Q: What are the target and the starting design?

A: The target is segregation and condensation protein B from Methanocaldococcaceae, possibly a single domain of it, and the binder is a 66-residue minibinder. Every structure and binding outcome here is computed rather than measured.

Target: MKIGITKMYEDIANLIGLKDYEIVNPYKEKCNCDFLIISKGYKEGVKKLNPNAEIFEVKSATFKDLIETLEELKKLGIGNKEKINNSIEFLKNKEKRIKKLAKNLNVKVNPKTDFVRKVVEDLNLEISDDGILIIPDYLFDGKERDDAIILKTHNYDLGLVERIEDRYLQMVNNLRGFYEGSYKGKCK

Starting binder: SPKKELEKFLKSKKSDDPVLFLKLISETAKAGEFTEELGVKVASFIEENPKSSHGEEFEEIFKEFQ

This is the structural model for those sequences.
Amino acid sequence: MKIGITKMYEDIANLIGLKDYEIVNPYKEKCNCDFLIISKGYKEGVKKLNPNAEIFEVKSATFKDLIETLEELKKLGIGNKEKINNSIEFLKNKEKRIKKLAKNLNVKVNPKTDFVRKVVEDLNLEISDDGILIIPDYLFDGKERDDAIILKTHNYDLGLVERIEDRYLQMVNNLRGFYEGSYKGKCK
Amino acid sequence: SPKKELEKFLKSKKSDDPVLFLKLISETAKAGEFTEELGVKVASFIEENPKSSHGEEFEEIFKEFQ
């Protein structure tokens, strides 16, 4: 079985103990692969160029998403089962630690997008229309506010797990700073 | 047009502005101009510029477009 992975998700290979794979760009060309690991939402476009490949779409916006992705790969027999189990346990432990930090927050939040909402819900934070508004930086209109925090888009070369972790910690730390009066985001 | 601005962005040789990138994608999607063909070009651009970490945010925007 020839397995291709997009560069964005190469860290999946490490998490599942997969040693024999190719880095491919299946969005623009036919790849000589039987199984393709790609970004969610592109299956149909990739299938047009790669009609004989089985296509697996990665979910990795949250720890829950990535754990589910690894469980699915394990069920399909892709990668090393023991390594996958260890990686899942590792991710669950990271999620537990960050959820503990969030548990001490006694705040209501108002996520601006479905993306932010997924993170907020995974952290078990209370959602309310009158809560602290959480705005992705690409939607920020530059107007000063005292009832919002900014969730910054990653502009560093972070690994897959590190992107999730940074997203969660950024949320928790900014909310804690906002509650304590020390938040220095762009809304101020 | 948001689509034209996004297409200009994709044709630029390099961008260190992931916030502008996501803004243009979001605006194009909200305008109803985000086609499957454009989505594939965006995905290919991300693959050629892997330091941006845009994939997860884009996946959620793309889902809202559908």

Q: How does the binder sit?

A: Its second helix rests against the target's D137, Y138 and T153. Its third lies along the target's Y27 and Y42, with binder E47 hydrogen-bonding to the backbone of target K7 and M8. Its fourth brings binder E56 and E60 into salt bridges with the target's R163, R167 and K118. Each mutant is compared with the parent, meaning the best design so far.

Q: Binder F58, in the fourth helix, packs against target Y42. Is predicted binding enhanced by F58Y?

A: Yes, enhanced, and this mutant becomes the parent. The tyrosine keeps that contact, also touches target M8 and hydrogen-bonds to target S39, though binder E47 loses a hydrogen bond to target T6. The added hydroxyl probably helps because it finds a polar partner while the ring stays in place.

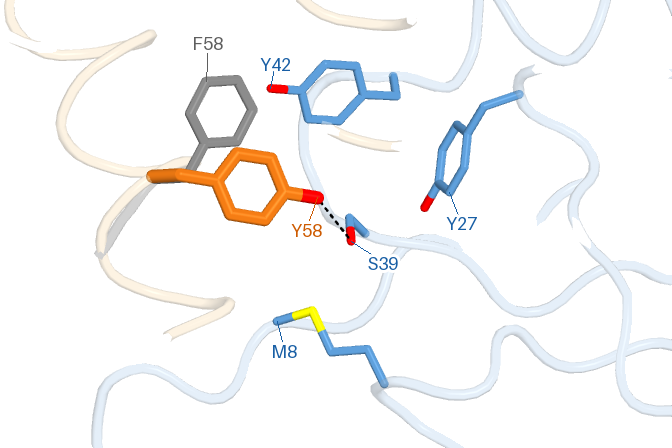
F58Y beside target M8, Y27, S39 and Y42, with the old side chain gray, the new one orange and target residues blue. Here and below, any dashes link polar atoms that lie close in one sampled model; only those that persist from model to model count as bonds in the text.

Q: Binder S44, in the third helix, hydrogen-bonds to target N25. Would S44R be a stronger or a weaker candidate?

A: Far weaker, the predictions suggest. The mutant has no reliable placement on the target, so its contacts are unknown. Arginine may be too long for a spot where serine fits.

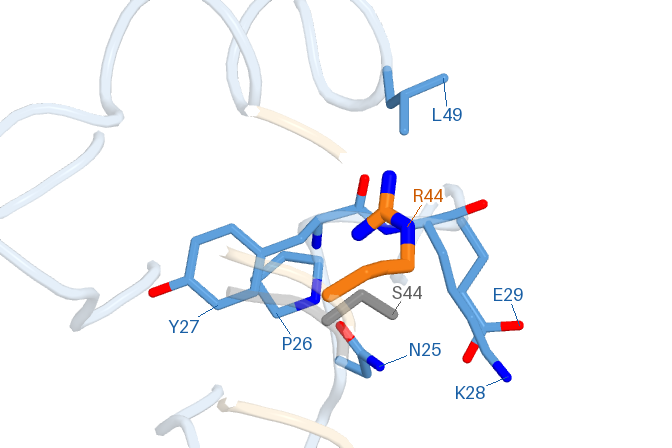
S44R overlaid on the parent's pose, near target N25, Y27 and K28.

Q: Binder A43, in the same helix, sits against target Y27 and Y42. Is A43Y a gain or a loss for binding?

A: A predicted loss. The new ring touches both tyrosines and target S39, but binder Y58 loses its contacts with target M8 and S39, and binder E59 its hydrogen bond to target Y9. The extra bulk seems to disturb its neighbours.

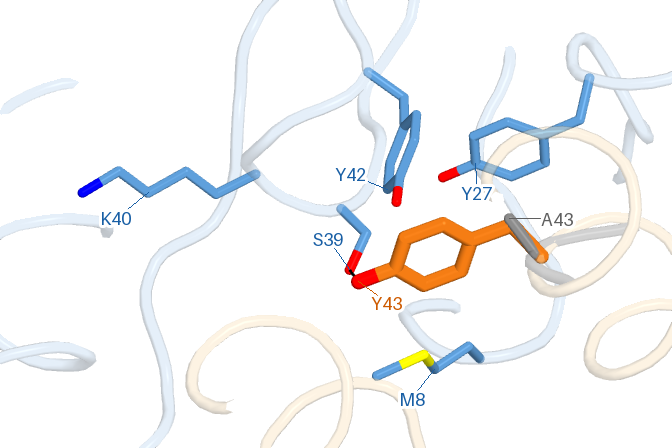
A43Y with target Y27, S39 and Y42.

Q: Binder P50, in the loop after the third helix, touches target K7. Does P50G weaken the modelled interaction?

A: Yes, it weakens it greatly, and no dependable bound arrangement emerges. Proline restricts the backbone while glycine frees it, so the loop may lose a useful shape.

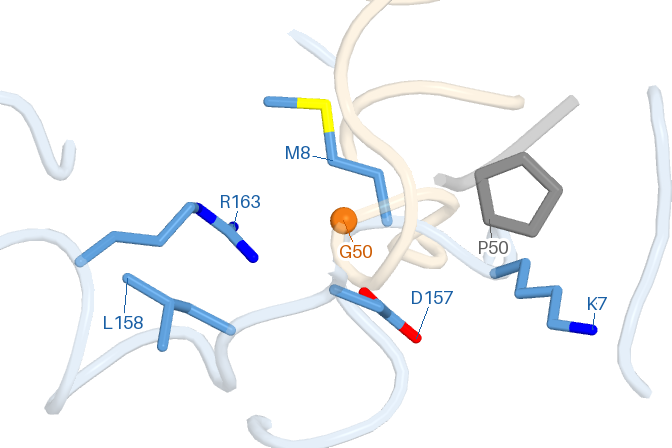
P50G overlaid on the parent's pose, near target K7, M8 and D157.

Q: Binder E48, in the third helix, forms a salt bridge with target K28. Is binding enhanced by E48W?

A: No, predicted binding is sharply diminished, and the binder's position becomes uncertain. Tryptophan removes the negative charge and adds a large ring, either of which could be responsible.

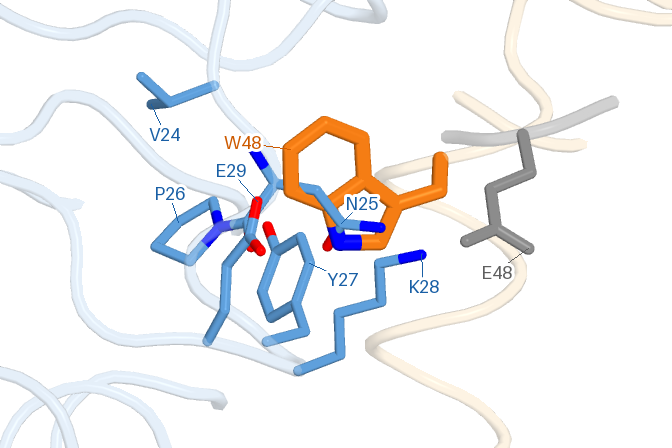
E48W overlaid on the parent's pose, near target N25, Y27 and K28.

Q: Binder E36, early in the third helix, hydrogen-bonds to the backbone of target G45. Would E36D make a stronger or a weaker candidate?

A: Neither; it is predicted to be equivalent, so the parent stays. The shorter aspartate has no consistent target contact, while binder E64 now touches target T113. The lost hydrogen bond appears dispensable.

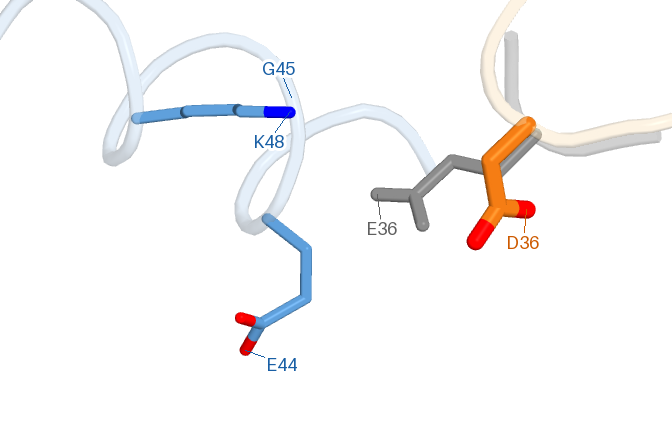
E36D with target E44, G45 and K48.

Q: Binder E60, in the fourth helix, forms salt bridges with target K40 and K118 and rests on F115. Is E60S a gain or a loss?

A: A wash in the predictions, and it is not kept. Serine retains only the F115 contact, while binder F62 gains one with target Y42. The salt bridges may add little, as is common when water competes for the charges.

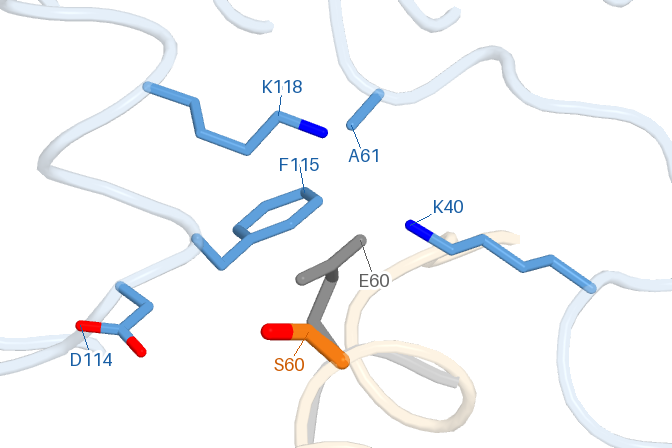
E60S with target K40, F115 and K118.

Q: Binder V40, in the third helix, only grazes target Y27, Y42 and G45. Does V40L weaken the interaction?

A: No, the predicted interaction tightens, making this the parent. Leucine settles against target Y27 and G45, binder G39 gains a backbone hydrogen bond to target Y42, and binder F62 touches that ring. Binder E36 and P50 lose their contacts with target G45 and K7. The longer nonpolar side chain probably fills space that valine leaves open.

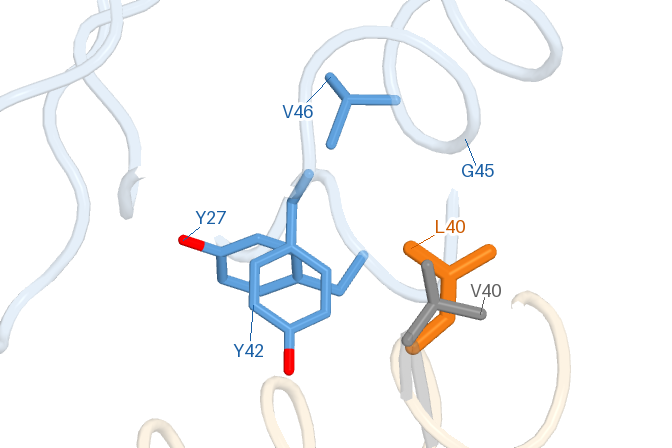
V40L with target Y27, Y42, G45 and V46.

Q: Binder L40 now rests on target Y27 and G45. Is binding enhanced by L40T?

A: No, it is predicted to diminish. Threonine makes only glancing contact, like the similarly shaped valine. The E36 and P50 contacts return, but binder G39 loses its hydrogen bond to target Y42. Reach and nonpolar surface seem to matter here.

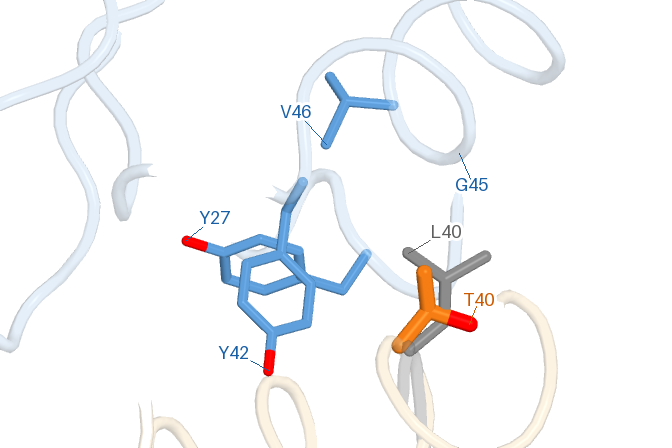
L40T with target Y27, Y42, G45 and V46.

Q: Binder V19, in the second helix, lies against target D137 and Y138. Would V19I be stronger or weaker?

A: Neither; the two look equivalent in the predictions, and valine stays. Isoleucine keeps both contacts, although binder P18 no longer touches target T153. The extra carbon apparently fits without adding anything useful.

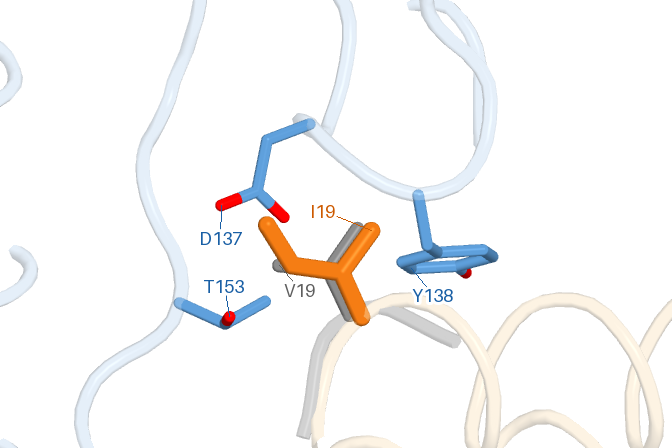
V19I with target D137, Y138 and T153.

Q: Binder G39, in the third helix, hydrogen-bonds to target Y42 through its backbone. Is G39K a gain or a loss?

A: A predicted gain, and it is carried forward. Lysine preserves the bond and packs against Y42, which binder L40 now also reaches, while binder E56 loses contact with target F115. Lysine's carbon chain can plausibly lie along the ring with its charged tip in water.

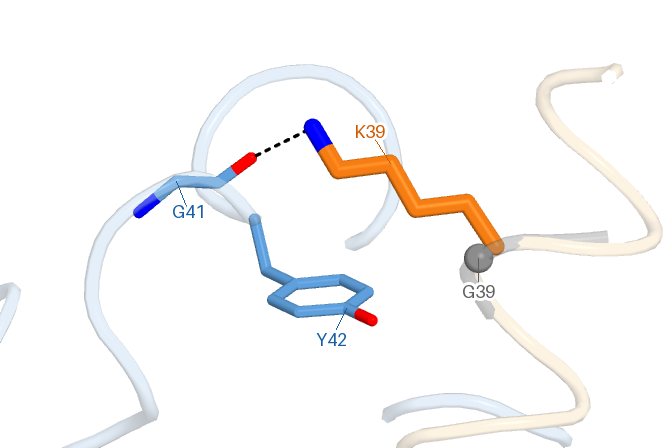
G39K with target G41 and Y42.

Q: Binder H54, in the loop before the fourth helix, touches target T153 and H154 and hydrogen-bonds to the latter's backbone. Does H54G weaken the interaction?

A: No, the modelled interaction is essentially unaffected, and the parent stands. Glycine makes a backbone hydrogen bond to target H154. Binder P50 and E64 gain contacts while P18 and E56 lose some, so the changes may offset each other.

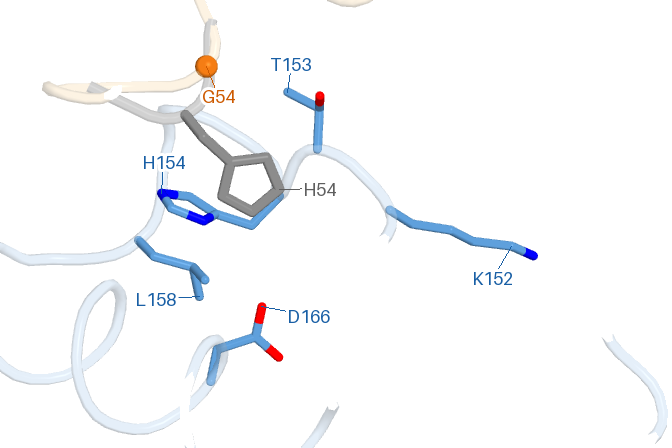
H54G with target K152, T153 and H154.

Q: Binder K39 both packs against target Y42 and bonds to it through the backbone. Is binding enhanced by K39L?

A: No, it is greatly diminished in the predictions. Leucine touches the ring, but the hydrogen bond disappears. Binder L40 loses target Y42, binder Y58 loses target M8 and S39, and binder E36 approaches the like-charged target E44. This suggests a shifted helix, for which nonpolar contact alone cannot compensate.

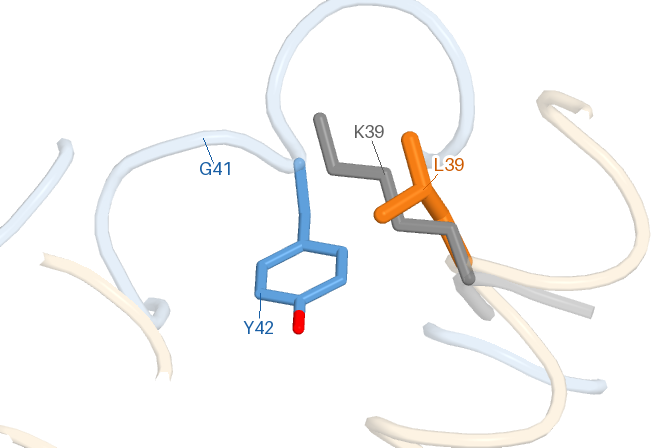
K39L with target G41 and Y42.

Q: Binder A43 still sits against target Y27 and Y42. Would A43F be a stronger or a weaker candidate?

A: Much weaker, as modelled. Phenylalanine touches the same tyrosines, but binder K39 loses its bond to target Y42, and binder P18 and E56 lose target N155 and M8. Since tyrosine also fares poorly here, ring size is the likely problem.

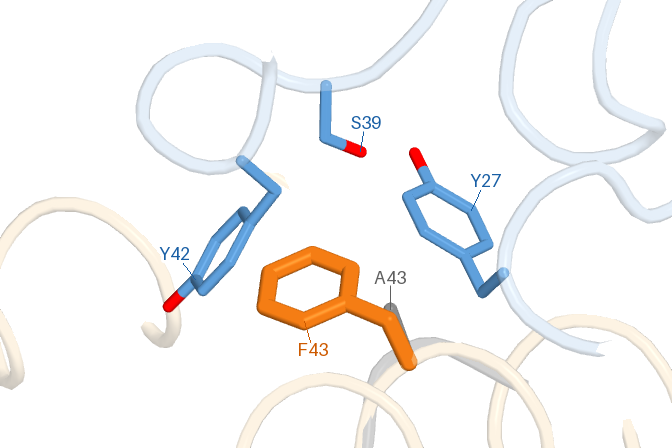
A43F with target Y27, S39 and Y42.

Q: In the current parent, binder P50 has no lasting target contact. Is P50E a gain or a loss?

A: A large predicted loss. Glutamate forms a salt bridge with target K7, and binder E57 gains one with target R167, yet binder K39 loses its hydrogen bond to target Y42 and binder L40 its contact there. Together with the glycine result, this suggests that proline serves by shaping the loop.

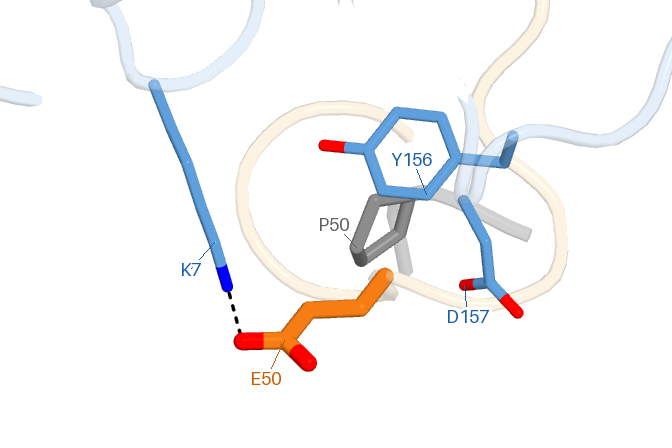
P50E with target K7, Y156 and D157.

Q: Binder V19 now touches target D137, Y138 and T153. Does V19L weaken the interaction?

A: Yes, it is predicted to weaken. Leucine keeps the first two contacts but loses T153. Binder P18 loses target T153 and N155, although binder K23 reaches target Y138. Valine and isoleucine both branch next to the backbone, a shape that may suit this site better.

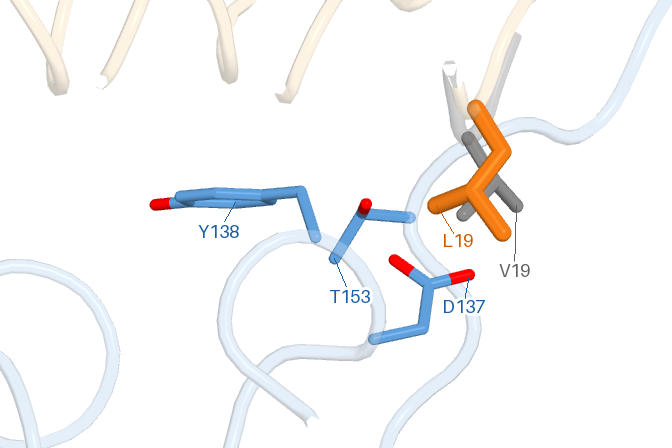
V19L with target D137, Y138 and T153.

Q: Returning to binder K39, with its packing and backbone bond at target Y42, is binding enhanced by K39A?

A: No, predicted binding is diminished. Alanine touches Y42, but the hydrogen bond and binder L40's contact with that ring both vanish, as with leucine. Alanine favors helices, so helix stability alone is unlikely to explain lysine's advantage. The contacts do not show why leucine fares worse than alanine.

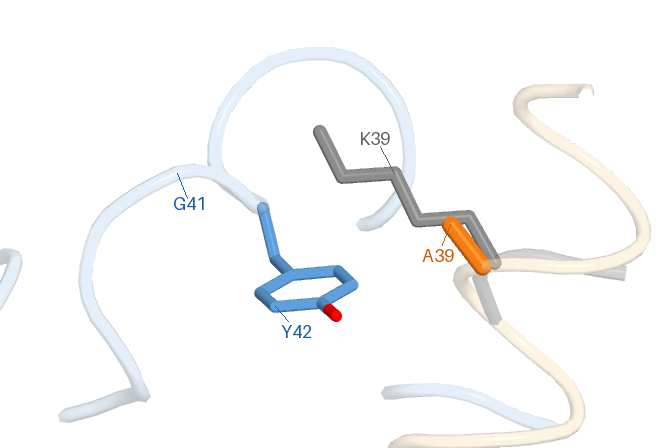
K39A with target G41 and Y42.

Q: Binder L40 now packs against target Y27, Y42 and G45. Would L40S be stronger or weaker?

A: Far weaker, by prediction. Serine only brushes the two tyrosines, and binder H54 and E64 lose packing contacts with target T153 and D114. Like valine and threonine, it is probably too short to fill this space, and it offers the least nonpolar surface of the three.

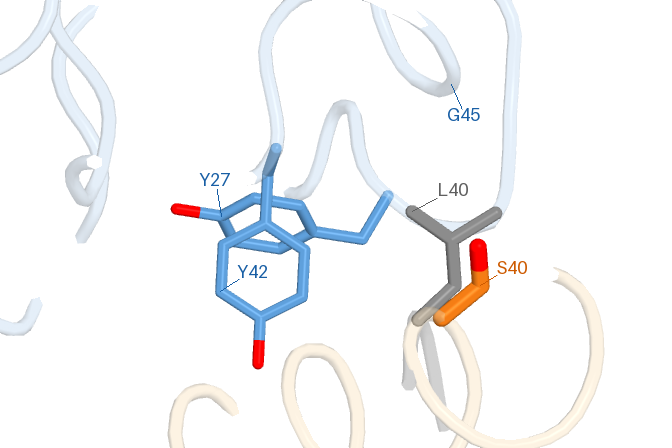
L40S with target Y27, Y42 and G45.

Q: Which design comes out best overall?

A: The one carrying F58Y, V40L and G39K. It ranks far above the starting design in predicted binding, and its interface is modelled with confidence.

Final binder: SPKKELEKFLKSKKSDDPVLFLKLISETAKAGEFTEELKLKVASFIEENPKSSHGEEYEEIFKEFQ

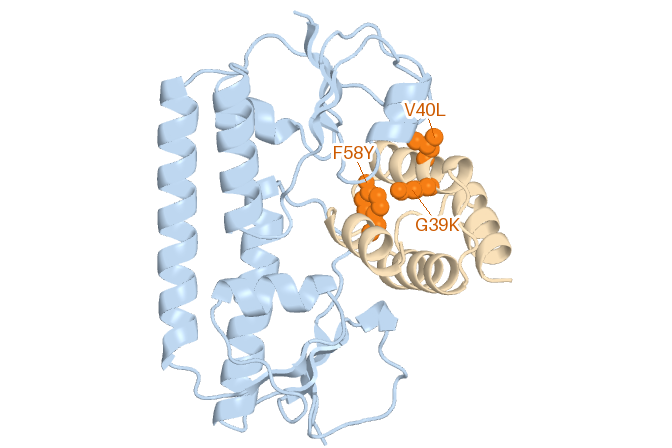
The final complex, with the target pale blue, the binder pale orange and side chains that differ from the start shown as orange spheres.

Q: What does this target want from a binder?

A: The predictions favor a close fit around the target's Y27 and Y42. On the binder, that means lysine at 39 with its backbone bond to Y42, leucine at 40, a small alanine at 43, and tyrosine at 58 to reach target M8 and S39. They also favor keeping binder S44 for target N25, binder E48 for target K28, proline at 50, and valine or isoleucine at 19 against target Y138. Binder E47 and E56 make extensive polar contacts, but no mutant tests them. Binder positions 36, 54 and 60 each tolerate the one smaller replacement tried.

The predictions argue against aromatic rings at 43, arginine at 44, tryptophan at 48, short polar residues at 40, leucine at 19, and trading lysine 39 for leucine or alanine. They also discourage giving up proline 50, even for a new salt bridge, since an added contact can come at the cost of those around target Y42.